The starting design was an 81-residue minibinder, modelled against a WD40 repeat domain-containing protein from Anabaena variabilis.

Target sequence: MAFSPDGQRIVSGSGDKTLRLWDVNGQPIGQPLIGHEGEVKSVAFSPDGQRIVSGSWDNTLRLWDVNGQPIGQPLIGHEGAVKSVAFSPDGQRIVSGSGDKTLRLWDVNGQPIGQPLIGHEGEVKSVAFSPDGQRIVSGSWDNTLRLWDVNGQPIGQPLI

Starting design: SNSDDISPENIRRYRRAMRIARRIERLLRKGASTKEIRRVFRRFKRAIKKLEGTQMAQELEQKYILLALMIYEYEERRKAQ

The predicted pose of the binder on its target:
């Protein structure tokens, strides 16, 4: 689940394959966001609060507006559950981590950027951009953290 | 369940965890001791554990790995001095 940048809304993913919007008191806003064909494992707001990205056990990401409408088509490429998603701080990129042991980079139109980021020996359970947007950190069931530049190149050795 | 992640108790726990994370960020900016930063980081890990099994814990893991990297790099810079 995630808070909007203004702190007024919460988005959550669910085992029922939907996203839901809530106020800060936990009251639902509108109807469930429907489209995913598997559990929704990770959700995030864009930094401007105008978009939502979701990652699912259906191996896809999806983009949504804040009224709950899908934006474009599913983001397809991962070969396993999408377990973690994040926007870059400038809102222009998305990173995803998957049960297929890779990360992927996407633009905000849903197009892949470059090749999958390969190195982890287990599922990628968590991903994040650094605050300056210049690096990506990933955590995996292989018990390492890995650091990547925004072109997808590994930086240094895995951290244990 | 669909709604067990969004209980008022779990929202309070999530907000507490995020306050601890922001305290770590402030300590890093202020140049606090590594001992104090590590102590607060252990509190953050414990706060995440109270949300174990929820999507809130999953999202907080993104903050955890970022803070772990920042603390590691902070400590390496201080060793070089």
């Amino acid at each position: 689940m995630a808070f909007s940048p203004d702190g007024q809304r919460i988005v959550s993913g669910s085992g029922d394959k939907t996203l839901r919007l809530w106020d800060v008191n936990g009251q639902p806003i509108g109807q469930p966001l429907i489209g995913h064909e598997g559990e929704v494992k990770s959700v995030a707001f864009s930094p401007d609060g105008q978009r939502i990205v979701s990652g699912s056990w259906d191996n896809t990401l999806r983009l949504w507006d804040v009224n709950g409408q899908p934006i474009g088509q599913p983001l397809i490429g991962h070969e396993g559950a999408v377990k973690s998603v994040a926007f870059s701080p400038d809102g222009q990129r998305i990173v995803s981590g998957s049960g297929d042991k890779t990360l992927r980079l996407w633009d905000v139109n849903g197009q892949p950027i470059g090749q999958p980021l390969i190195g982890h020996e287990g599922e990628v359970k968590s991903v994040a951009f650094s605050p300056d947007g210049q690096r990506i950190v990933s955590g995996s069931w292989d018990n390492t953290l890995r650091l990547w530049d925004v072109n997808g190149q590994p930086i240094g050795q895995p951290l244990i | 369940s669909n709604s067990d992640d969004i209980s008022p108790e779990n929202i309070r726990r999530y907000r507490r965890a995020m306050r601890i994370a922001r305290r770590i960020e402030r300590l890093l900016r202020k140049g606090a001791s590594t001992k104090e930063i590590r102590r607060v980081f252990r509190r953050f890990k414990r706060a995440i554990k109270k949300l174990e099994g929820t999507q809130m814990a999953q999202e907080l893991e993104q903050k955890y790995i970022l803070l772990a990297l920042m603390i590691y790099e902070y400590e390496e810079r201080r060793k070089a001095q």

The binder lay mainly along its helix 3. Binder Q55, M56 and E59 sat around target M1, A2 and G13, while binder Q62 hydrogen-bonded into the target's strands. Farther along, binder I65, L66 and L69 covered a largely hydrophobic patch, and binder E73 paired with target R135. The binder's N-terminal loop and helix 1 added contacts around target M1, F3, I10 and W22. All structures and binding changes here were computed, not measured.

## Variant 1

Relative to the starting design, M56I, Q58E and Q62Y made the predicted interaction much weaker. Binder M56 had rested against target M1, and binder Q62 had hydrogen-bonded to target S84 and the backbone of V85 and V127. Tyrosine cannot mimic that amide, a plausible cause, but the variant's placement was too uncertain to read new contacts from.

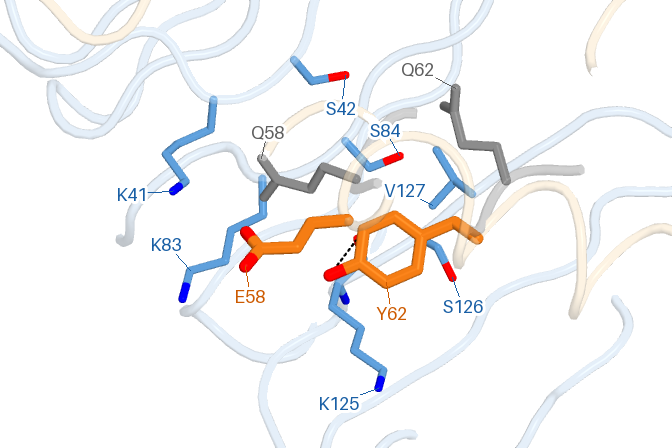
Q62Y and Q58E near target K41, K83, S84 and V127, with old side chains gray, new ones orange and target residues blue. These views use one predicted model apiece and draw its polar contacts as dashes; the description keeps to bonds found in a majority of the models.

## Variant 2

The computed verdict on Q55K, Q58E and E73Q was greatly reduced binding. Binder Q55 had hydrogen-bonded to the backbone of target G13 and V40, whereas lysine only grazed target E39. Binder E58 found no lasting partner, and neutralizing position 73 removed the salt bridge to target R135. Losing polar anchors at both ends of the helix probably hurt.

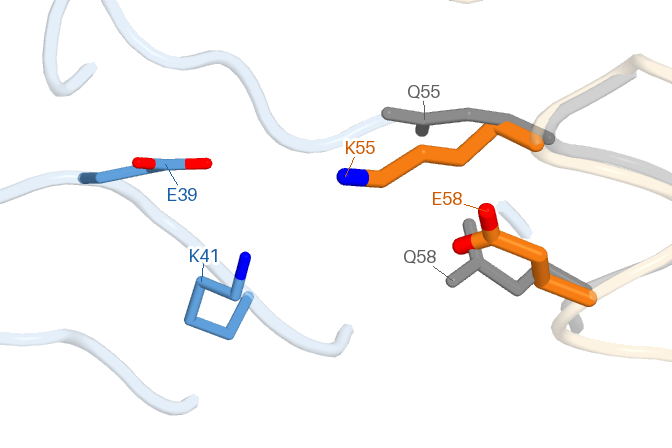
Q55K and Q58E near target E39 and K41, with the old binder overlaid on the new pose.

## Variant 3

Versus the running best, still the starting design, Q55T, M56A and Q58V were predicted to bind better. Binder T55 hydrogen-bonded to the backbone of target M1, including a link between main chains, and lay against target G13 and K41. Binder A56 still reached target M1, and binder V58 met target S42, where glutamine had only brushed nearby lysines. Shorter side chains may have let the helix sit more snugly. All three were carried forward.

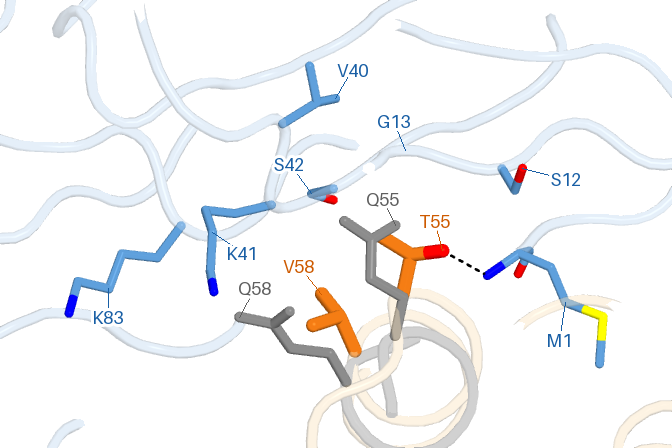
Q55T and Q58V beside target M1, G13, K41 and S42.

## Variant 4

With I65L and L66W, predicted binding went down sharply. Binder L65 kept isoleucine's contacts and added target G139, but binder W66 traded target A128 and V137 for S130 and P131. The main chain of binder Q62 also lost its hydrogen bond to target S126. The bulky indole may have unseated the helix, though leucine could share the blame.

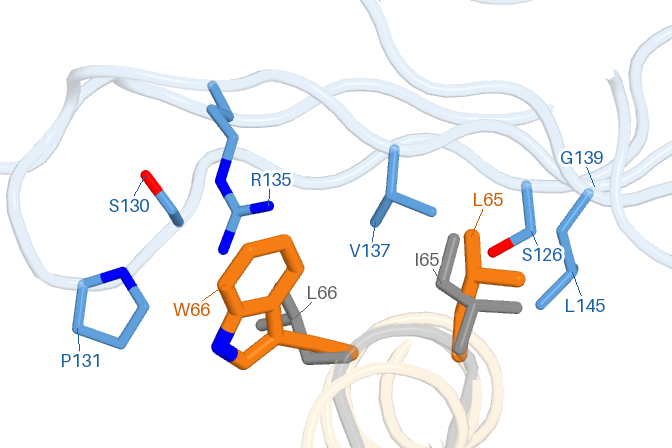
I65L and L66W among target S126, S130, P131, V137 and L145.

## Variant 5

Relative to the running best, T55K, E61A and I65V weakened the modelled interaction. Binder V65, a carbon shorter than isoleucine, kept target S126 and L145 but lost V127, V137 and S138, suggesting an underfilled patch. Binder K55 kept the main-chain link to target M1 but lost threonine's packing. Position 61 hardly touched target S126 either way.

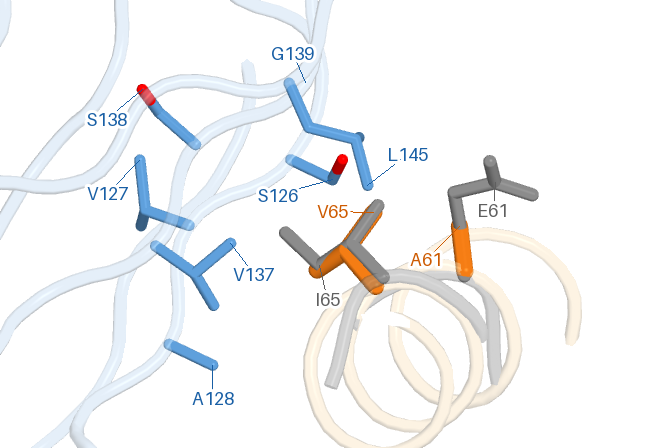
I65V and E61A near target S126, V127, V137 and L145.

## Variant 6

The verdict on E59W and Y72M was reduced predicted binding. Binder position 59 still met target A2, and position 72 still met target L159. The contacts do not explain the drop.

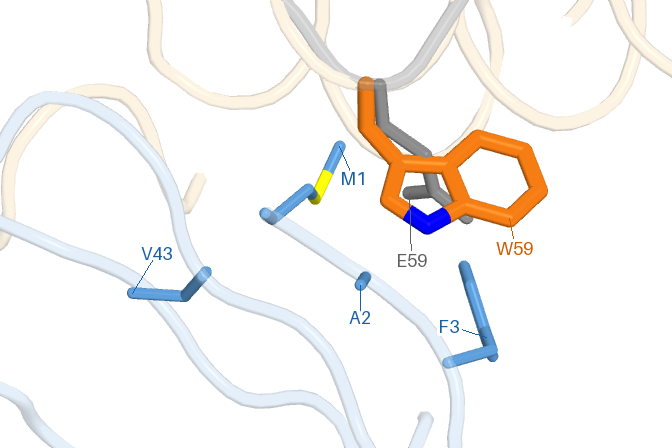
E59W beside target M1, A2 and F3.

## Variant 7

Versus the running best, D5E and I6V were expected to bind better. In the binder's N-terminal loop, D5 had only skimmed the surface. Glutamate, one methylene longer, hydrogen-bonded to the backbone of target M1 and settled against M1 and S12. Binder V6 kept target M1 and W22, exchanging S12 and G26 for I10. A longer residue beside a smaller one seemed to fit this corner, and both joined the running best.

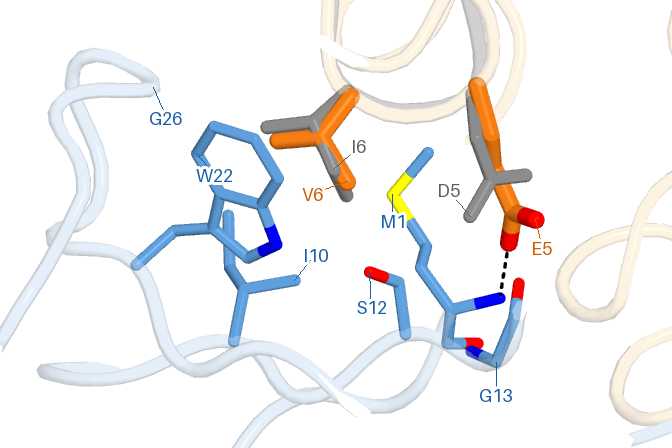
I6V and D5E around target M1, I10, S12 and W22.

## Variant 8

With S3W and V58Y, computed binding fell. Binder S3 had touched target W22, but tryptophan lay across target G13, S14, G15 and K41. Binder Y58 hydrogen-bonded to target K41, giving up valine's contacts with target S42 and S84. Binder E5 lost target M1, so the large rings may have made their contacts at the expense of better ones.

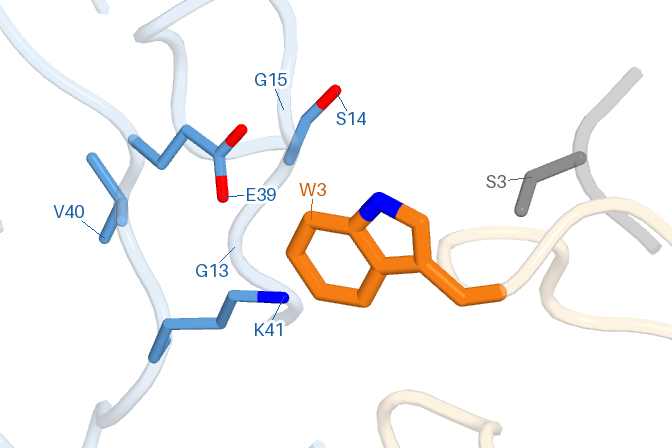
S3W near target G13, S14, G15 and K41, with the old binder overlaid on the new pose.

## Variant 9

Relative to the running best, I11Y and A56V made the predicted interaction far weaker. On binder helix 1, position 11 switched from target I10 to F3. Binder V56 touched target M1 as alanine had, but binder E5 lost M1 and binder V6 lost target I10. Added bulk at either site could have dislodged the loop.

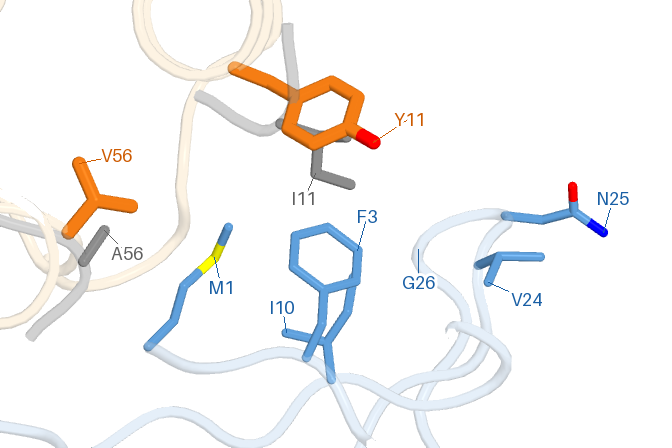
I11Y and A56V near target M1, F3 and I10.

## Variant 10

The modelled verdict on A56V, E59R and E73D was reduced binding. Binder R59 lost glutamate's contact with target A2, while binder D73 kept the salt bridge to target R135. Binder V56 still touched target M1, but the side chains of binder E5 and T55 lost their hydrogen bonds to it, pointing to that corner as the likelier problem.

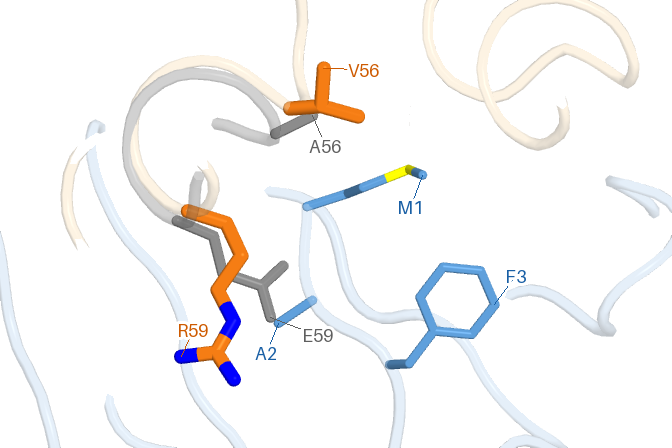
E59R and A56V beside target M1, A2 and F3.

## Variant 11

Versus the running best, T55N and Q62W were predicted to bind much worse. Binder N55 kept none of threonine's hydrogen bonds to target M1 and G13. Binder W62 leaned on target A128 in place of glutamine's polar network, and binder I65 lost target V127 and S138. Hydrophobic contact was apparently a poor substitute for those bonds.

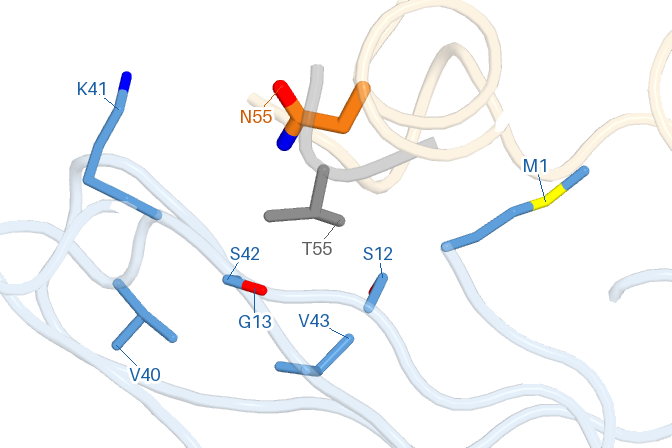
T55N near target M1, G13 and K41.

## Variant 12

With T55K and A56L, expected binding dropped steeply. Binder K55 formed a salt bridge with target E39 but gave up threonine's bonds to the target backbone. Binder L56 stayed against target M1, while binder E5 lost it. The new charge pair, usually weak when solvent-exposed, seemingly could not compensate.

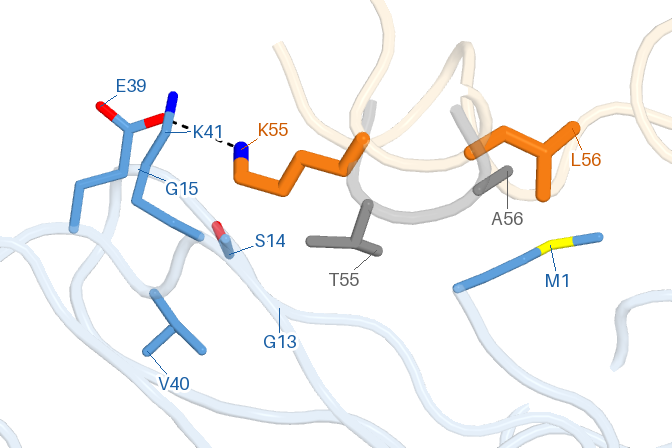
T55K and A56L near target M1, G13 and E39.

## Variant 13

Relative to the running best, Q62I and I65V greatly weakened the computed interaction. Binder I62 touched target V127 and A128, but its side chain cannot hydrogen-bond as glutamine's did. Binder V65 retained only target V137 and L145. The middle of the helix probably suffered in both polar pairing and packing.

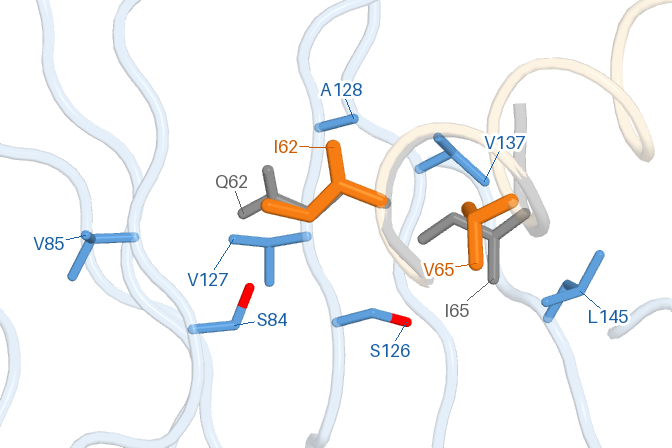
I65V and Q62I among target S84, V127, A128, V137 and L145.

## Variant 14

The predicted verdict on I11F and V58D was reduced binding. Binder F11 kept target I10 and added M1 and F3, although binder V6 lost I10. Binder D58 made only glancing contacts, even with target K41 and K83 nearby. Losing valine's fit against target S42 and S84 may have outweighed the ring's gains.

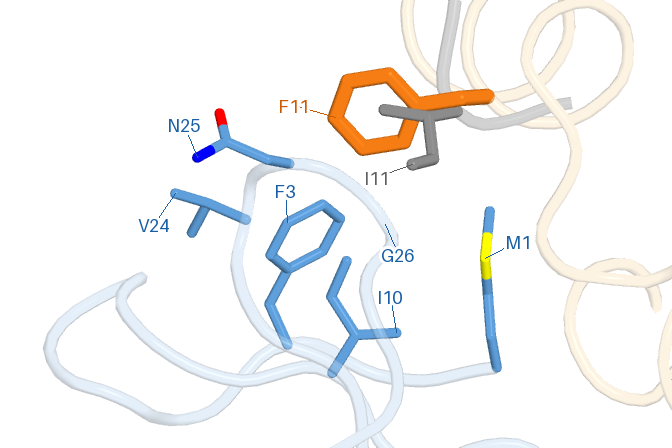
I11F near target M1, F3 and I10.

## Variant 15

Versus the running best, A56R, E59S and E61Y bound worse in the model. Binder R56, through its main chain, and binder S59 hydrogen-bonded to target M1, replacing packing against target M1 and A2. The side chains of binder E5 and T55 lost their bonds to M1, apparently an unfavorable trade. Binder Y61 remained as peripheral as glutamate.

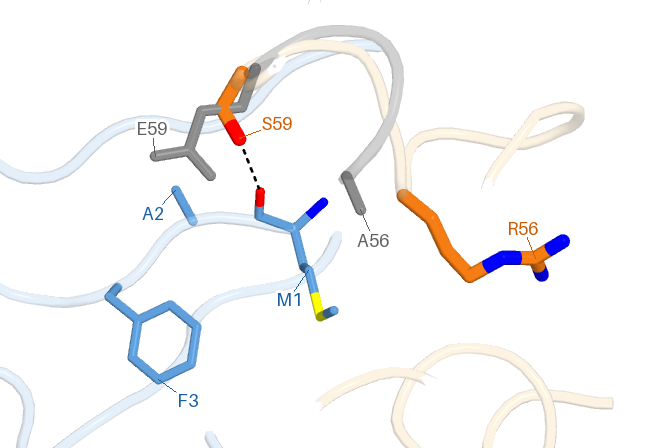
E59S and A56R beside target M1, A2 and F3.

## Variant 16

With T55K, V58E and Q62I, predicted binding went down a long way. Binder K55 paired with target E39 but sat near the like-charged target K41, and threonine's hydrogen bonds were gone. Binder E58 had no consistent contact, and binder I62 offered only packing against target A128. Several anchors vanished together, so none can be singled out.

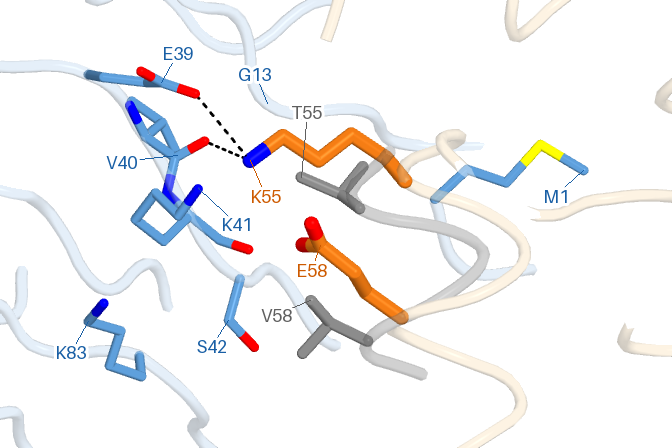
T55K and V58E near target M1, E39, K41 and S42.

## The final design

The best design overall was variant 7, carrying D5E, I6V, Q55T, M56A and Q58V. It was predicted to bind far better than the start, with a confidently modelled interface.

Final sequence: SNSDEVSPENIRRYRRAMRIARRIERLLRKGASTKEIRRVFRRFKRAIKKLEGTTAAVELEQKYILLALMIYEYEERRKAQ

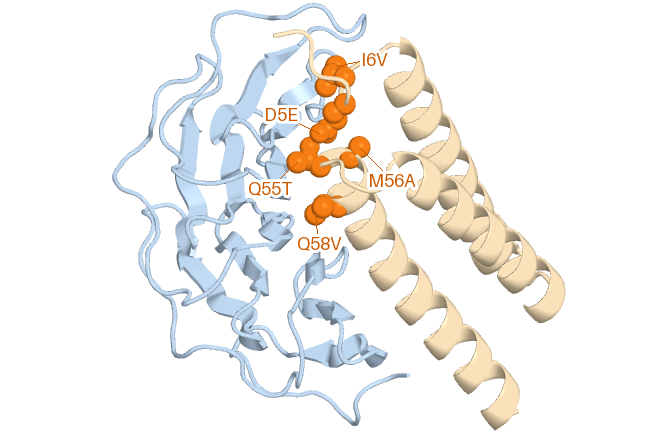
The final complex, with the target pale blue, the binder pale orange and side chains that differ from the start as orange spheres.

## What the predictions favor

Every variant combined replacements, so preferences at single positions are inferences.

Around target M1, the predictions favored a compact fit: binder T55 hydrogen-bonding to the target backbone, a small A56, and a glutamate at 5 long enough to reach M1, with valine beside it. They also favored a small hydrophobic residue at binder 58, against target S42 and S84.

In the middle, they favored glutamine at binder 62, whose amide can both donate and accept hydrogen bonds along the target's strands. Every variant replacing it had much weaker predicted binding. Beyond it, the favored design kept binder I65, L66 and L69 on the patch around target V137, L145 and L147, and an acid at binder 73 facing target R135.

The predictions argued against lysine at binder 55, acids at 58 despite the nearby target lysines, enlarging A56, shrinking I65, and new aromatic rings at 3, 11, 58, 59, 62 or 66. New contacts tended not to pay when they displaced hydrogen bonds to the target's backbone.